Recognition of a UTRA domain by an antibody Fv

A leucine at the very start of the target chain marks this site, where strands rich in leucine and tyrosine meet helices and loops. The target is a UTRA domain-containing protein from Caldibacillus, possibly just one domain of it.

Target sequence: LYLGIHYGFSLVVVQEYLEQDLGLKISFAKKEFFVDETTAEDRMFLDLQDDKHIVVVKNYVYLDNANLFQYTESRHRLDKFRFVDFARRGH

Starting Fv: VH: QVHLEESGGGLVKPGGSLRLSCVASGFTSRFGAMSWIRQAPGKGLEWLSYIIDRIDYTSNADSMKGRFTISRDNARSSLYLQVHSLRVEDTAVYYCARADSIKPPLTLELDHWGQGTLVTVSS VL: QSALTQPPSASGTPGQRVTISCSGSSSNIGAYGAHWYQQLPGTAPKLLIYSNNNRPSGVPDRFSGSRSGTSASLAISGLRSEDEADYYCAALDIRTNQMVFGTGTKVTVL

Predicted structure:
Amino acid sequence: LYLGIHYGFSLVVVQEYLEQDLGLKISFAKKEFFVDETTAEDRMFLDLQDDKHIVVVKNYVYLDNANLFQYTESRHRLDKFRFVDFARRGH
Amino acid sequence: QVHLEESGGGLVKPGGSLRLSCVASGFTSRFGAMSWIRQAPGKGLEWLSYIIDRIDYTSNADSMKGRFTISRDNARSSLYLQVHSLRVEDTAVYYCARADSIKPPLTLELDHWGQGTLVTVSS
Amino acid sequence: QSALTQPPSASGTPGQRVTISCSGSSSNIGAYGAHWYQQLPGTAPKLLIYSNNNRPSGVPDRFSGSRSGTSASLAISGLRSEDEADYYCAALDIRTNQMVFGTGTKVTVL
């Protein structure tokens, strides 16, 4: 089980290493995106100036037995966050 | 300095229920885990359950199946263990513990322990 | 989840080295390594070694740990009478997310 909180970035490469070296089978992921009020920690690690809100991304990765394998939380300035997704048609 | 104090133990008849409490005081990391462990008289440690800070995730030992429920109240800095359908073999000291230093990968080393609360299940 | 296997007892005279084995599996000790707890008589357990070989602040350097494959070992060098206690290994299982303790080892100082 990997748990992490990050400011201004997300962590992907560590998941690939654990799957290959430990022989684990990842089944699915859930990503949640929302805007939340800033915390004192957000102000410590992000240059928020007058912003009262941040973007929170919660990423959950599950094994094929449905057990949580990884949770990461990333917190972003509103003006520095961008989400892009390419969906394949018909599959 | 982290301090954990369990309460809610006592004498109970088979089939009864109890709610155990653990109050945390002192500074704690906001990204760690709280756990319940028990120890029957003269026996070893048995892990029961943990709950992860910040997310709605719990893990339970197979022995808890359907009889024990872990929960928390962040406003009161409290951890609970609801125990139902108690049996004589549930007689034990119940400890609250915390993993307050989480680094990837999470390994759940329990670096703070309470004093324990005794549950005696007897006719 | 089966408990991690430890010898039920170990003993030595003051100044000797005592080792305690802990046998687990690829999904627990093999994946995350092991932690060790000391339980002095009548007290709560205390974290002694974490992640195979790390000592928390305040633990003397005569306590050391190691892992090989799916097994872990605790060593107590320069054995002292205050080391008389029960010792438990523990591990997290990466596949089940369950914690497991070892069966415990009673150390006696002769």

All structures and binding effects here are computed predictions, not experimental measurements. Antibody residues are marked HC (heavy chain) or LC (light chain) and numbered sequentially along each chain; unmarked residues belong to the target. Each mutant is made from, and compared with, the best design so far, initially the starting Fv.

1. With LC I94L, the predicted interface is about as good as before, and the mutation is not kept. In CDR-L3, LC Ile94 packs against Leu22, Leu24 and Phe69. Leucine trades Leu24 for Leu18, so this hydrophobic patch apparently accepts either shape.

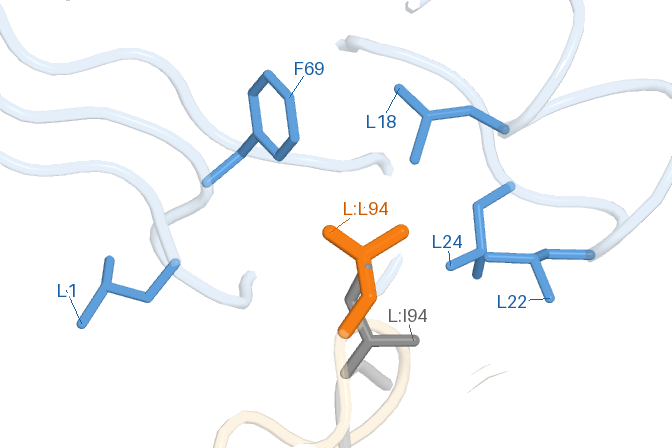
LC I94L near Leu18, Leu22, Leu24 and Phe69, with the old side chain gray, the new one orange and target residues blue. Each close-up shows one of several predicted models, with close polar atoms joined by dashes; a bond that most other predictions lack is treated as absent in the text.

2. HC R54M with LC N97E is predicted to be a far worse binder and is dropped. HC Arg54, in CDR-H2, packs on Ile5 and forms a salt bridge with Glu73, despite the nearby Arg75. LC Asn97, in CDR-L3, hydrogen-bonds to the Leu68 backbone. The mutant has no reliable pose, but methionine cannot form that salt bridge and glutamate cannot donate a hydrogen bond.

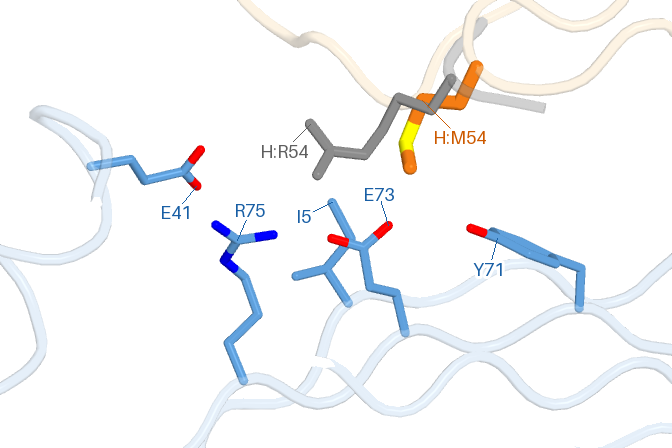
HC R54M near Ile5, Glu73 and Arg75.

3. LC I94Q is computed to destabilize binding and is discarded. Its placement is uncertain, but a polar amide plausibly suits the leucines and Phe69 less well than either aliphatic side chain does.

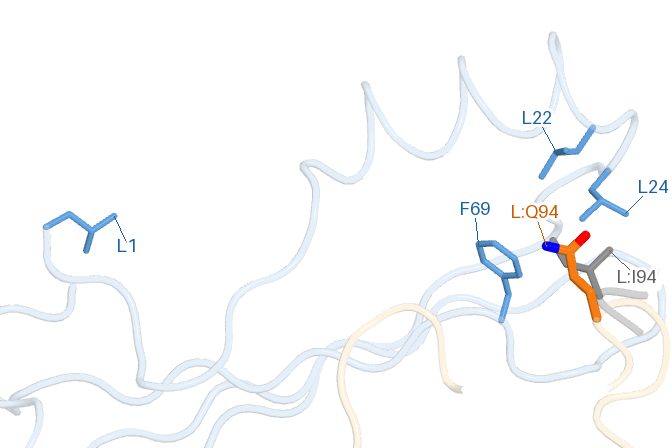
LC I94Q near Leu22, Leu24 and Phe69.

4. The HC F31W mutant is expected to bind about as well as the best design so far, which stands. In CDR-H1, HC Phe31 lies against Leu3, Gly4 and Tyr71. Tryptophan keeps Tyr71 and exchanges the others for Ile5, seemingly an even trade.

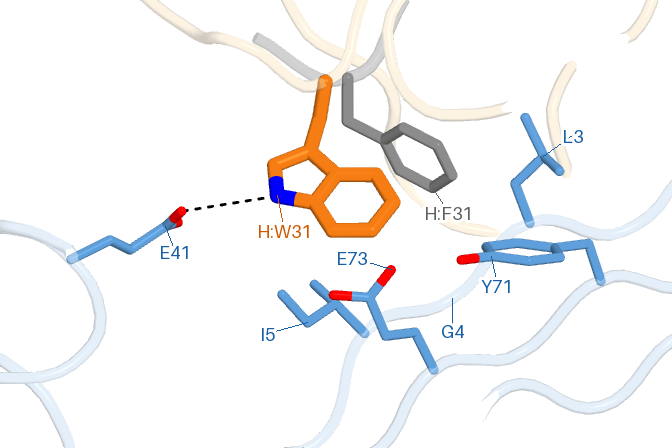
HC F31W near Leu3, Gly4, Ile5 and Tyr71.

5. In silico, HC R54K with LC N97Y should lower affinity sharply, and both are rejected. No dependable pose emerges. Lysine keeps the charge but may not match arginine's reach toward Glu73, while tyrosine may be too bulky beside the Leu68 backbone. Either could be responsible.

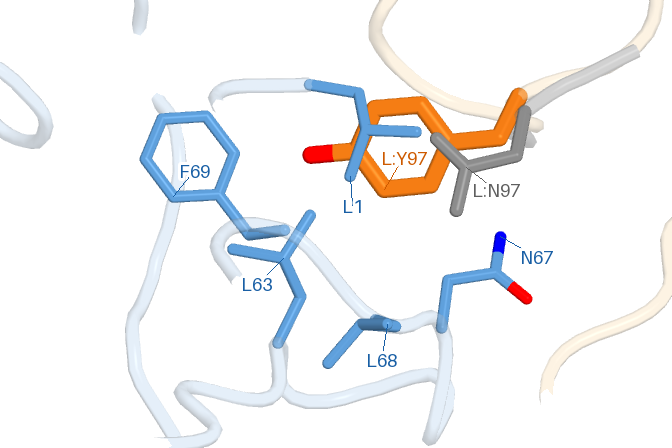
LC N97Y near Asn67, Leu68 and Phe69.

6. For HC I52V with HC P105M, the modelled interface is roughly equal to that of the best design so far, so neither is kept. The smaller valine in CDR-H2 still packs on Leu3. In CDR-H3, proline only grazes Leu1, and methionine merely brushes Leu1, Tyr2 and Leu3, apparently adding little.

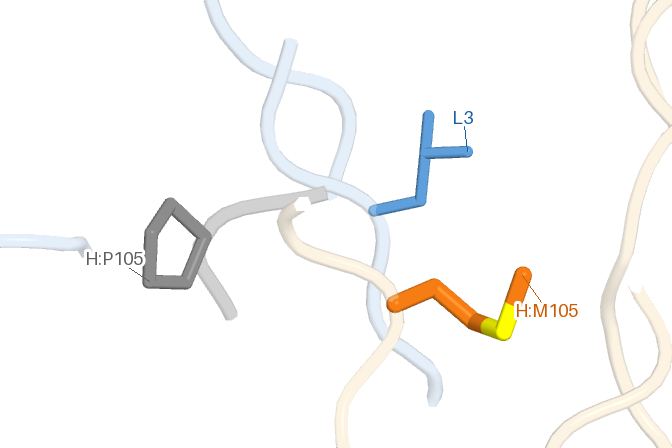
HC P105M near Leu3, with the old binder laid onto the new pose.

7. HC F31T is predicted to be a neutral change and is not adopted. Threonine gives up the ring's contacts with Leu3, Gly4 and Tyr71 and packs on Ile5. An aromatic side chain therefore seems optional here.

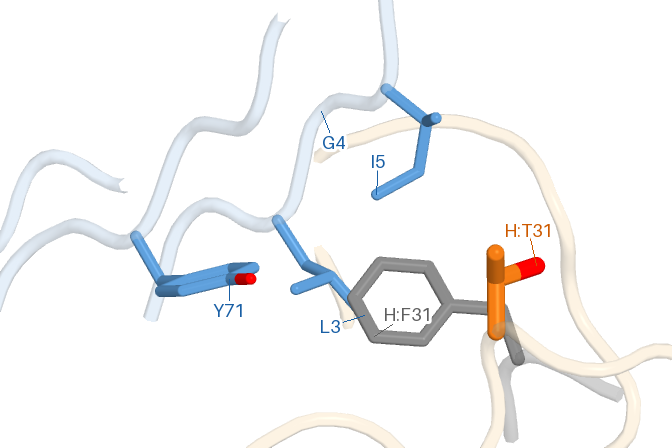
HC F31T near Leu3, Gly4, Ile5 and Tyr71.

8. HC R54D with LC N97E is computed to be strongly destabilizing for binding and is set aside. The complex cannot be modelled with confidence. Aspartate would face Glu73 with a like charge, apparently uncompensated by Arg75, but the loss of the LC Asn97 amide could also be responsible.

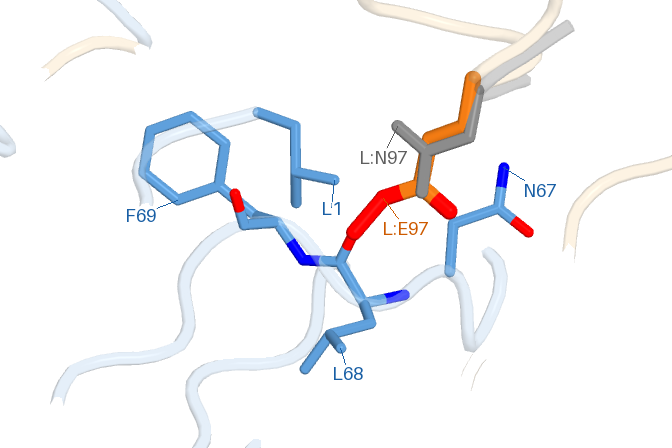
LC N97E near Asn67, Leu68 and Phe69.

9. The mutant combining HC Y50P, I52V and I102L is expected to bind less tightly and is dropped. Originally, HC Tyr50 in CDR-H2 skims Leu1, while HC Ile52 and the CDR-H3 residue HC Ile102 pack on Leu3. The new pose is uncertain. Valine was tolerated earlier, so suspicion falls on the leucine or on proline, which can distort a strand.

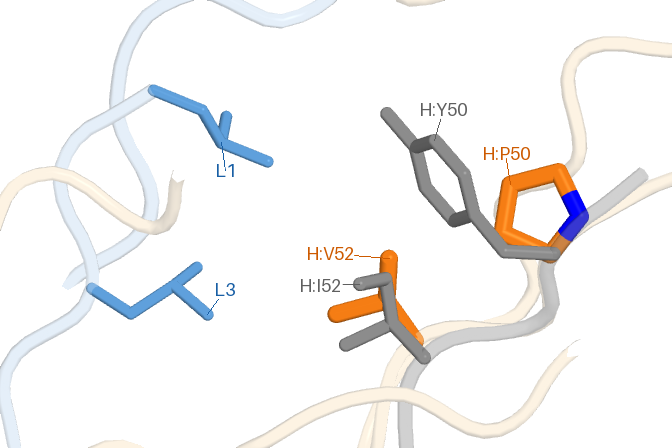
HC I52V and HC Y50P near Leu1 and Leu3.

10. In silico, HC F31Y with LC Y32F and LC R95N should reduce affinity; none is retained. No trustworthy pose results. Phenylalanine lacks the hydroxyl with which LC Tyr32, in CDR-L1, can hydrogen-bond to the Leu1 backbone. LC Arg95, in CDR-L3, bonds to Asn65 and Asn67 through its backbone, so its replacement is harder to interpret, as is the added hydroxyl at HC 31.

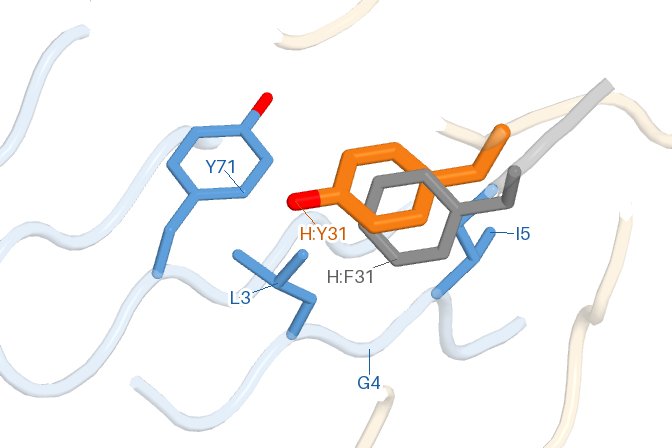
HC F31Y near Leu3, Gly4, Ile5 and Tyr71.

11. With HC L106F, the predicted interface is better, and this mutant becomes the best design so far. HC Leu106, in CDR-H3, packs on Leu1 and Leu3 and makes a backbone hydrogen bond with Leu1. Phenylalanine keeps both packing partners, though this model lacks the bond, and HC Arg30 in CDR-H1 gains Ile5. The ring may fit the two leucines better in this setting.

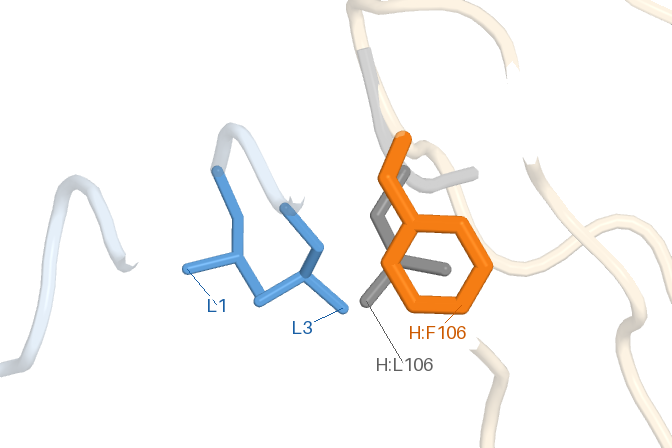
HC L106F near Leu1 and Leu3.

12. HC Y57D with LC N97R is predicted to be a much poorer binder and is discarded. Both original residues engage Leu68: HC Tyr57, in CDR-H2, by packing, and LC Asn97 through a hydrogen bond. No convincing pose is found, but two charged groups plausibly suit this hydrophobic spot poorly.

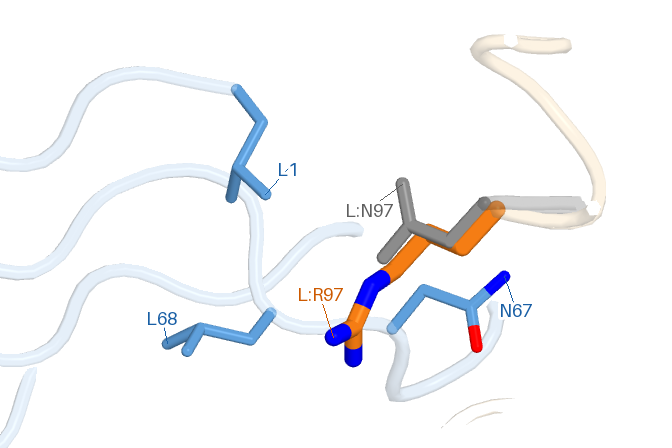
LC N97R near Leu1, Asn67 and Leu68.

13. LC L92Y with LC I94V is computed to stabilize binding, and both are carried forward. In CDR-L3, LC Leu92 scarcely reaches Leu1, whereas tyrosine packs against it. LC Ile94 contacts Leu18, Leu24 and Phe69 in the preceding model; valine keeps only Leu18. Elsewhere, HC Arg54 picks up Ile5 as HC Arg30 loses it, and LC Tyr32 loses its bond to Leu1. These mixed changes single out neither mutation.

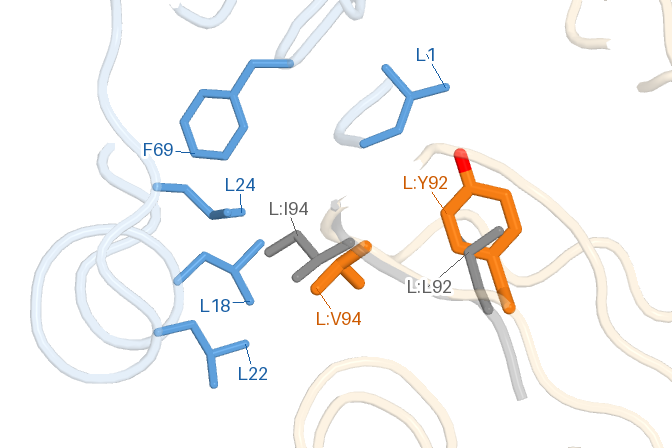
LC I94V and LC L92Y near Leu1, Leu18, Leu24 and Phe69.

14. The HC I52L plus LC Y92L mutant is expected to bind about as well as the best design so far and does not replace it. HC Leu52 still packs on Leu3, while the restored LC Leu92 has no steady contact and HC Arg54 loses Ile5. Tyrosine's packing on Leu1 thus seems dispensable, unless HC I52L compensates.

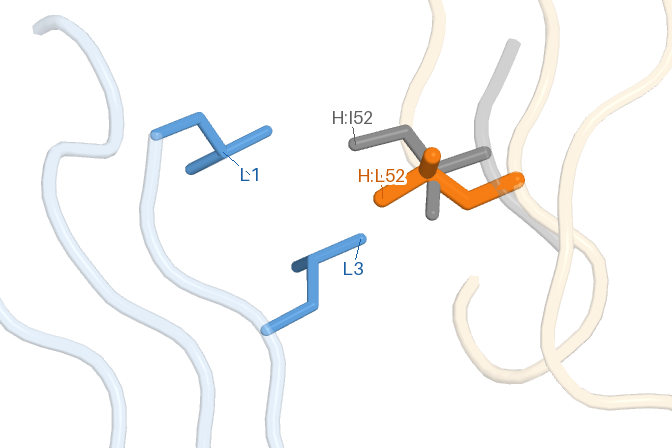
HC I52L near Leu1 and Leu3.

15. In silico, LC S26Y should weaken binding, so serine stays. Both side chains lie at the fringe of the interface in CDR-L1, hardly touching Leu22. LC Val94 loses its packing on Leu18, suggesting that the added bulk disturbs the neighboring loop.

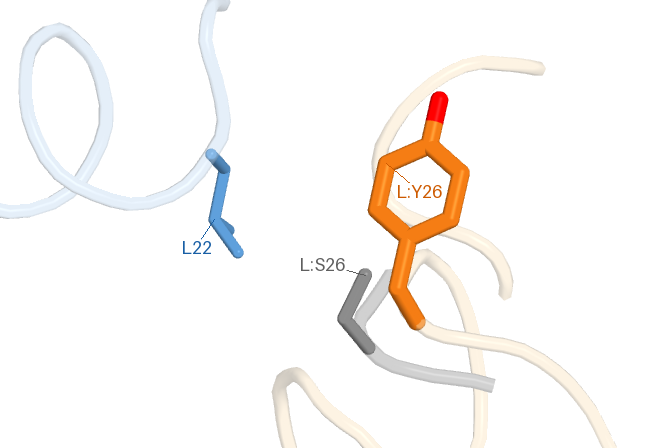
LC S26Y near Leu22.

16. For HC I55K, the modelled interface is worse, and the mutation is rejected. HC Ile55, in CDR-H2, packs on Tyr71; lysine does too and also reaches Tyr60. The extra contact may not repay the cost of placing a flexible, charged side chain on this aromatic surface.

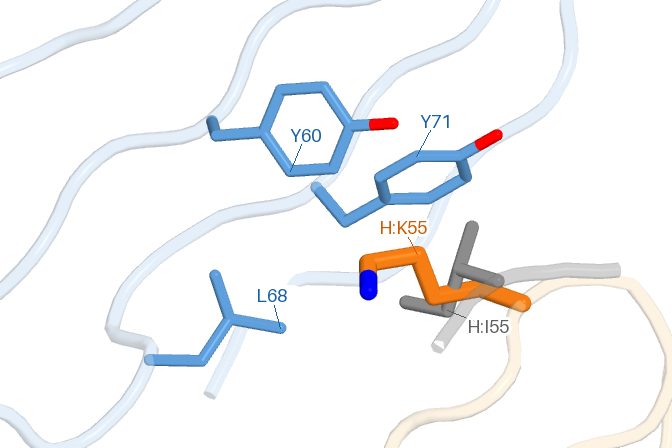
HC I55K near Tyr60, Leu68 and Tyr71.

17. HC F31W with HC R54L is predicted to be a weaker binder and is not kept. Tryptophan retains Ile5 but loses Leu3 and Tyr71. Leucine forfeits the Glu73 salt bridge and only skims Ile5. Since HC F31W alone was neutral in the starting Fv, losing the arginine is the likelier cause.

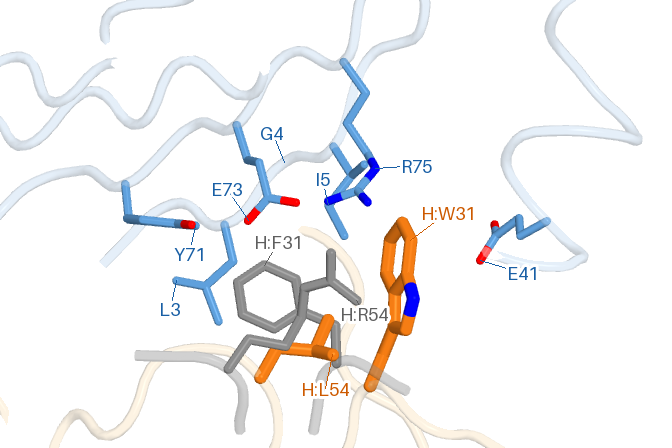
HC F31W and HC R54L near Ile5, Tyr71, Glu73 and Arg75.

18. Together, HC A99D, HC F106I and LC S26A are computed to stabilize binding, and all are kept. HC Ile106 packs on Leu1 but not Leu3, and shares the Leu1 backbone bond that phenylalanine also shows in this comparison. HC 99, in CDR-H3, has no steady contact before or after, and LC 26 still just grazes Leu22. Elsewhere, HC Arg30 gains Phe45, HC Ile55 gains Leu3 and HC Tyr57 gains Leu1, while HC Ile52 and HC Ile102 lose Leu3 and LC Tyr92 loses Leu1. The benefit may reflect this repacking and cannot be assigned to one mutation.

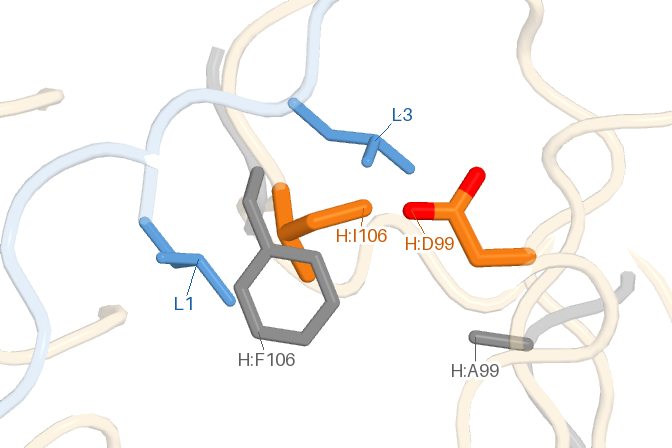
HC F106I and HC A99D near Leu1 and Leu3.

This last mutant is the best overall, differing from the start by HC A99D and L106I and by LC S26A, L92Y and I94V. It is predicted to bind far better than the starting Fv, with a moderately confident interface.

Final Fv: VH: QVHLEESGGGLVKPGGSLRLSCVASGFTSRFGAMSWIRQAPGKGLEWLSYIIDRIDYTSNADSMKGRFTISRDNARSSLYLQVHSLRVEDTAVYYCARDDSIKPPITLELDHWGQGTLVTVSS VL: QSALTQPPSASGTPGQRVTISCSGSASNIGAYGAHWYQQLPGTAPKLLIYSNNNRPSGVPDRFSGSRSGTSASLAISGLRSEDEADYYCAAYDVRTNQMVFGTGTKVTVL

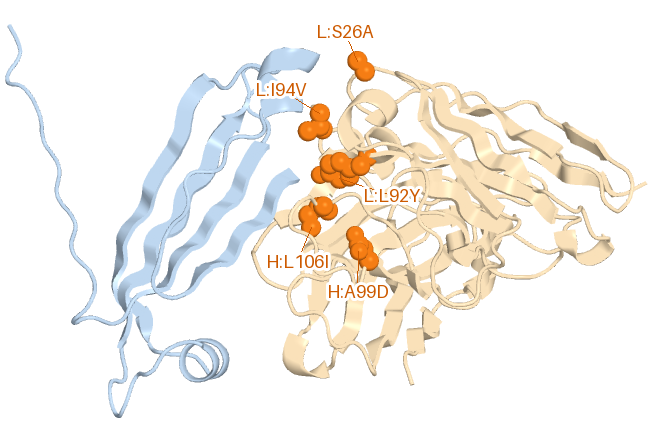
The final complex, with the target pale blue, the binder pale orange and side chains that differ from the start as orange spheres.

The predictions favor a binder that covers the target's first strand with hydrophobic side chains and pairs with its backbone. In the final model, HC Ile106 and HC Pro104 form backbone hydrogen bonds with Leu1 and Leu3. HC Tyr57 packs on Leu1 and Leu68, HC Ile55 on Leu3 and Tyr71, and a small aliphatic residue at LC 94 on Leu24. HC 31 and HC 52 tolerate some variation in size and shape.

Around this core, the predictions favor arginine at HC 54, bridging Glu41 and Glu73, and asparagine at LC 97, bonding to the Leu68 backbone, although neither was mutated alone. HC Arg30 and LC Arg95 add salt bridges to Glu41 and Asp64. The changes to avoid are glutamine at LC 94, lysine at HC 55, tyrosine's bulk at LC 26 and, less certainly, a charge at HC 57 or proline at HC 50.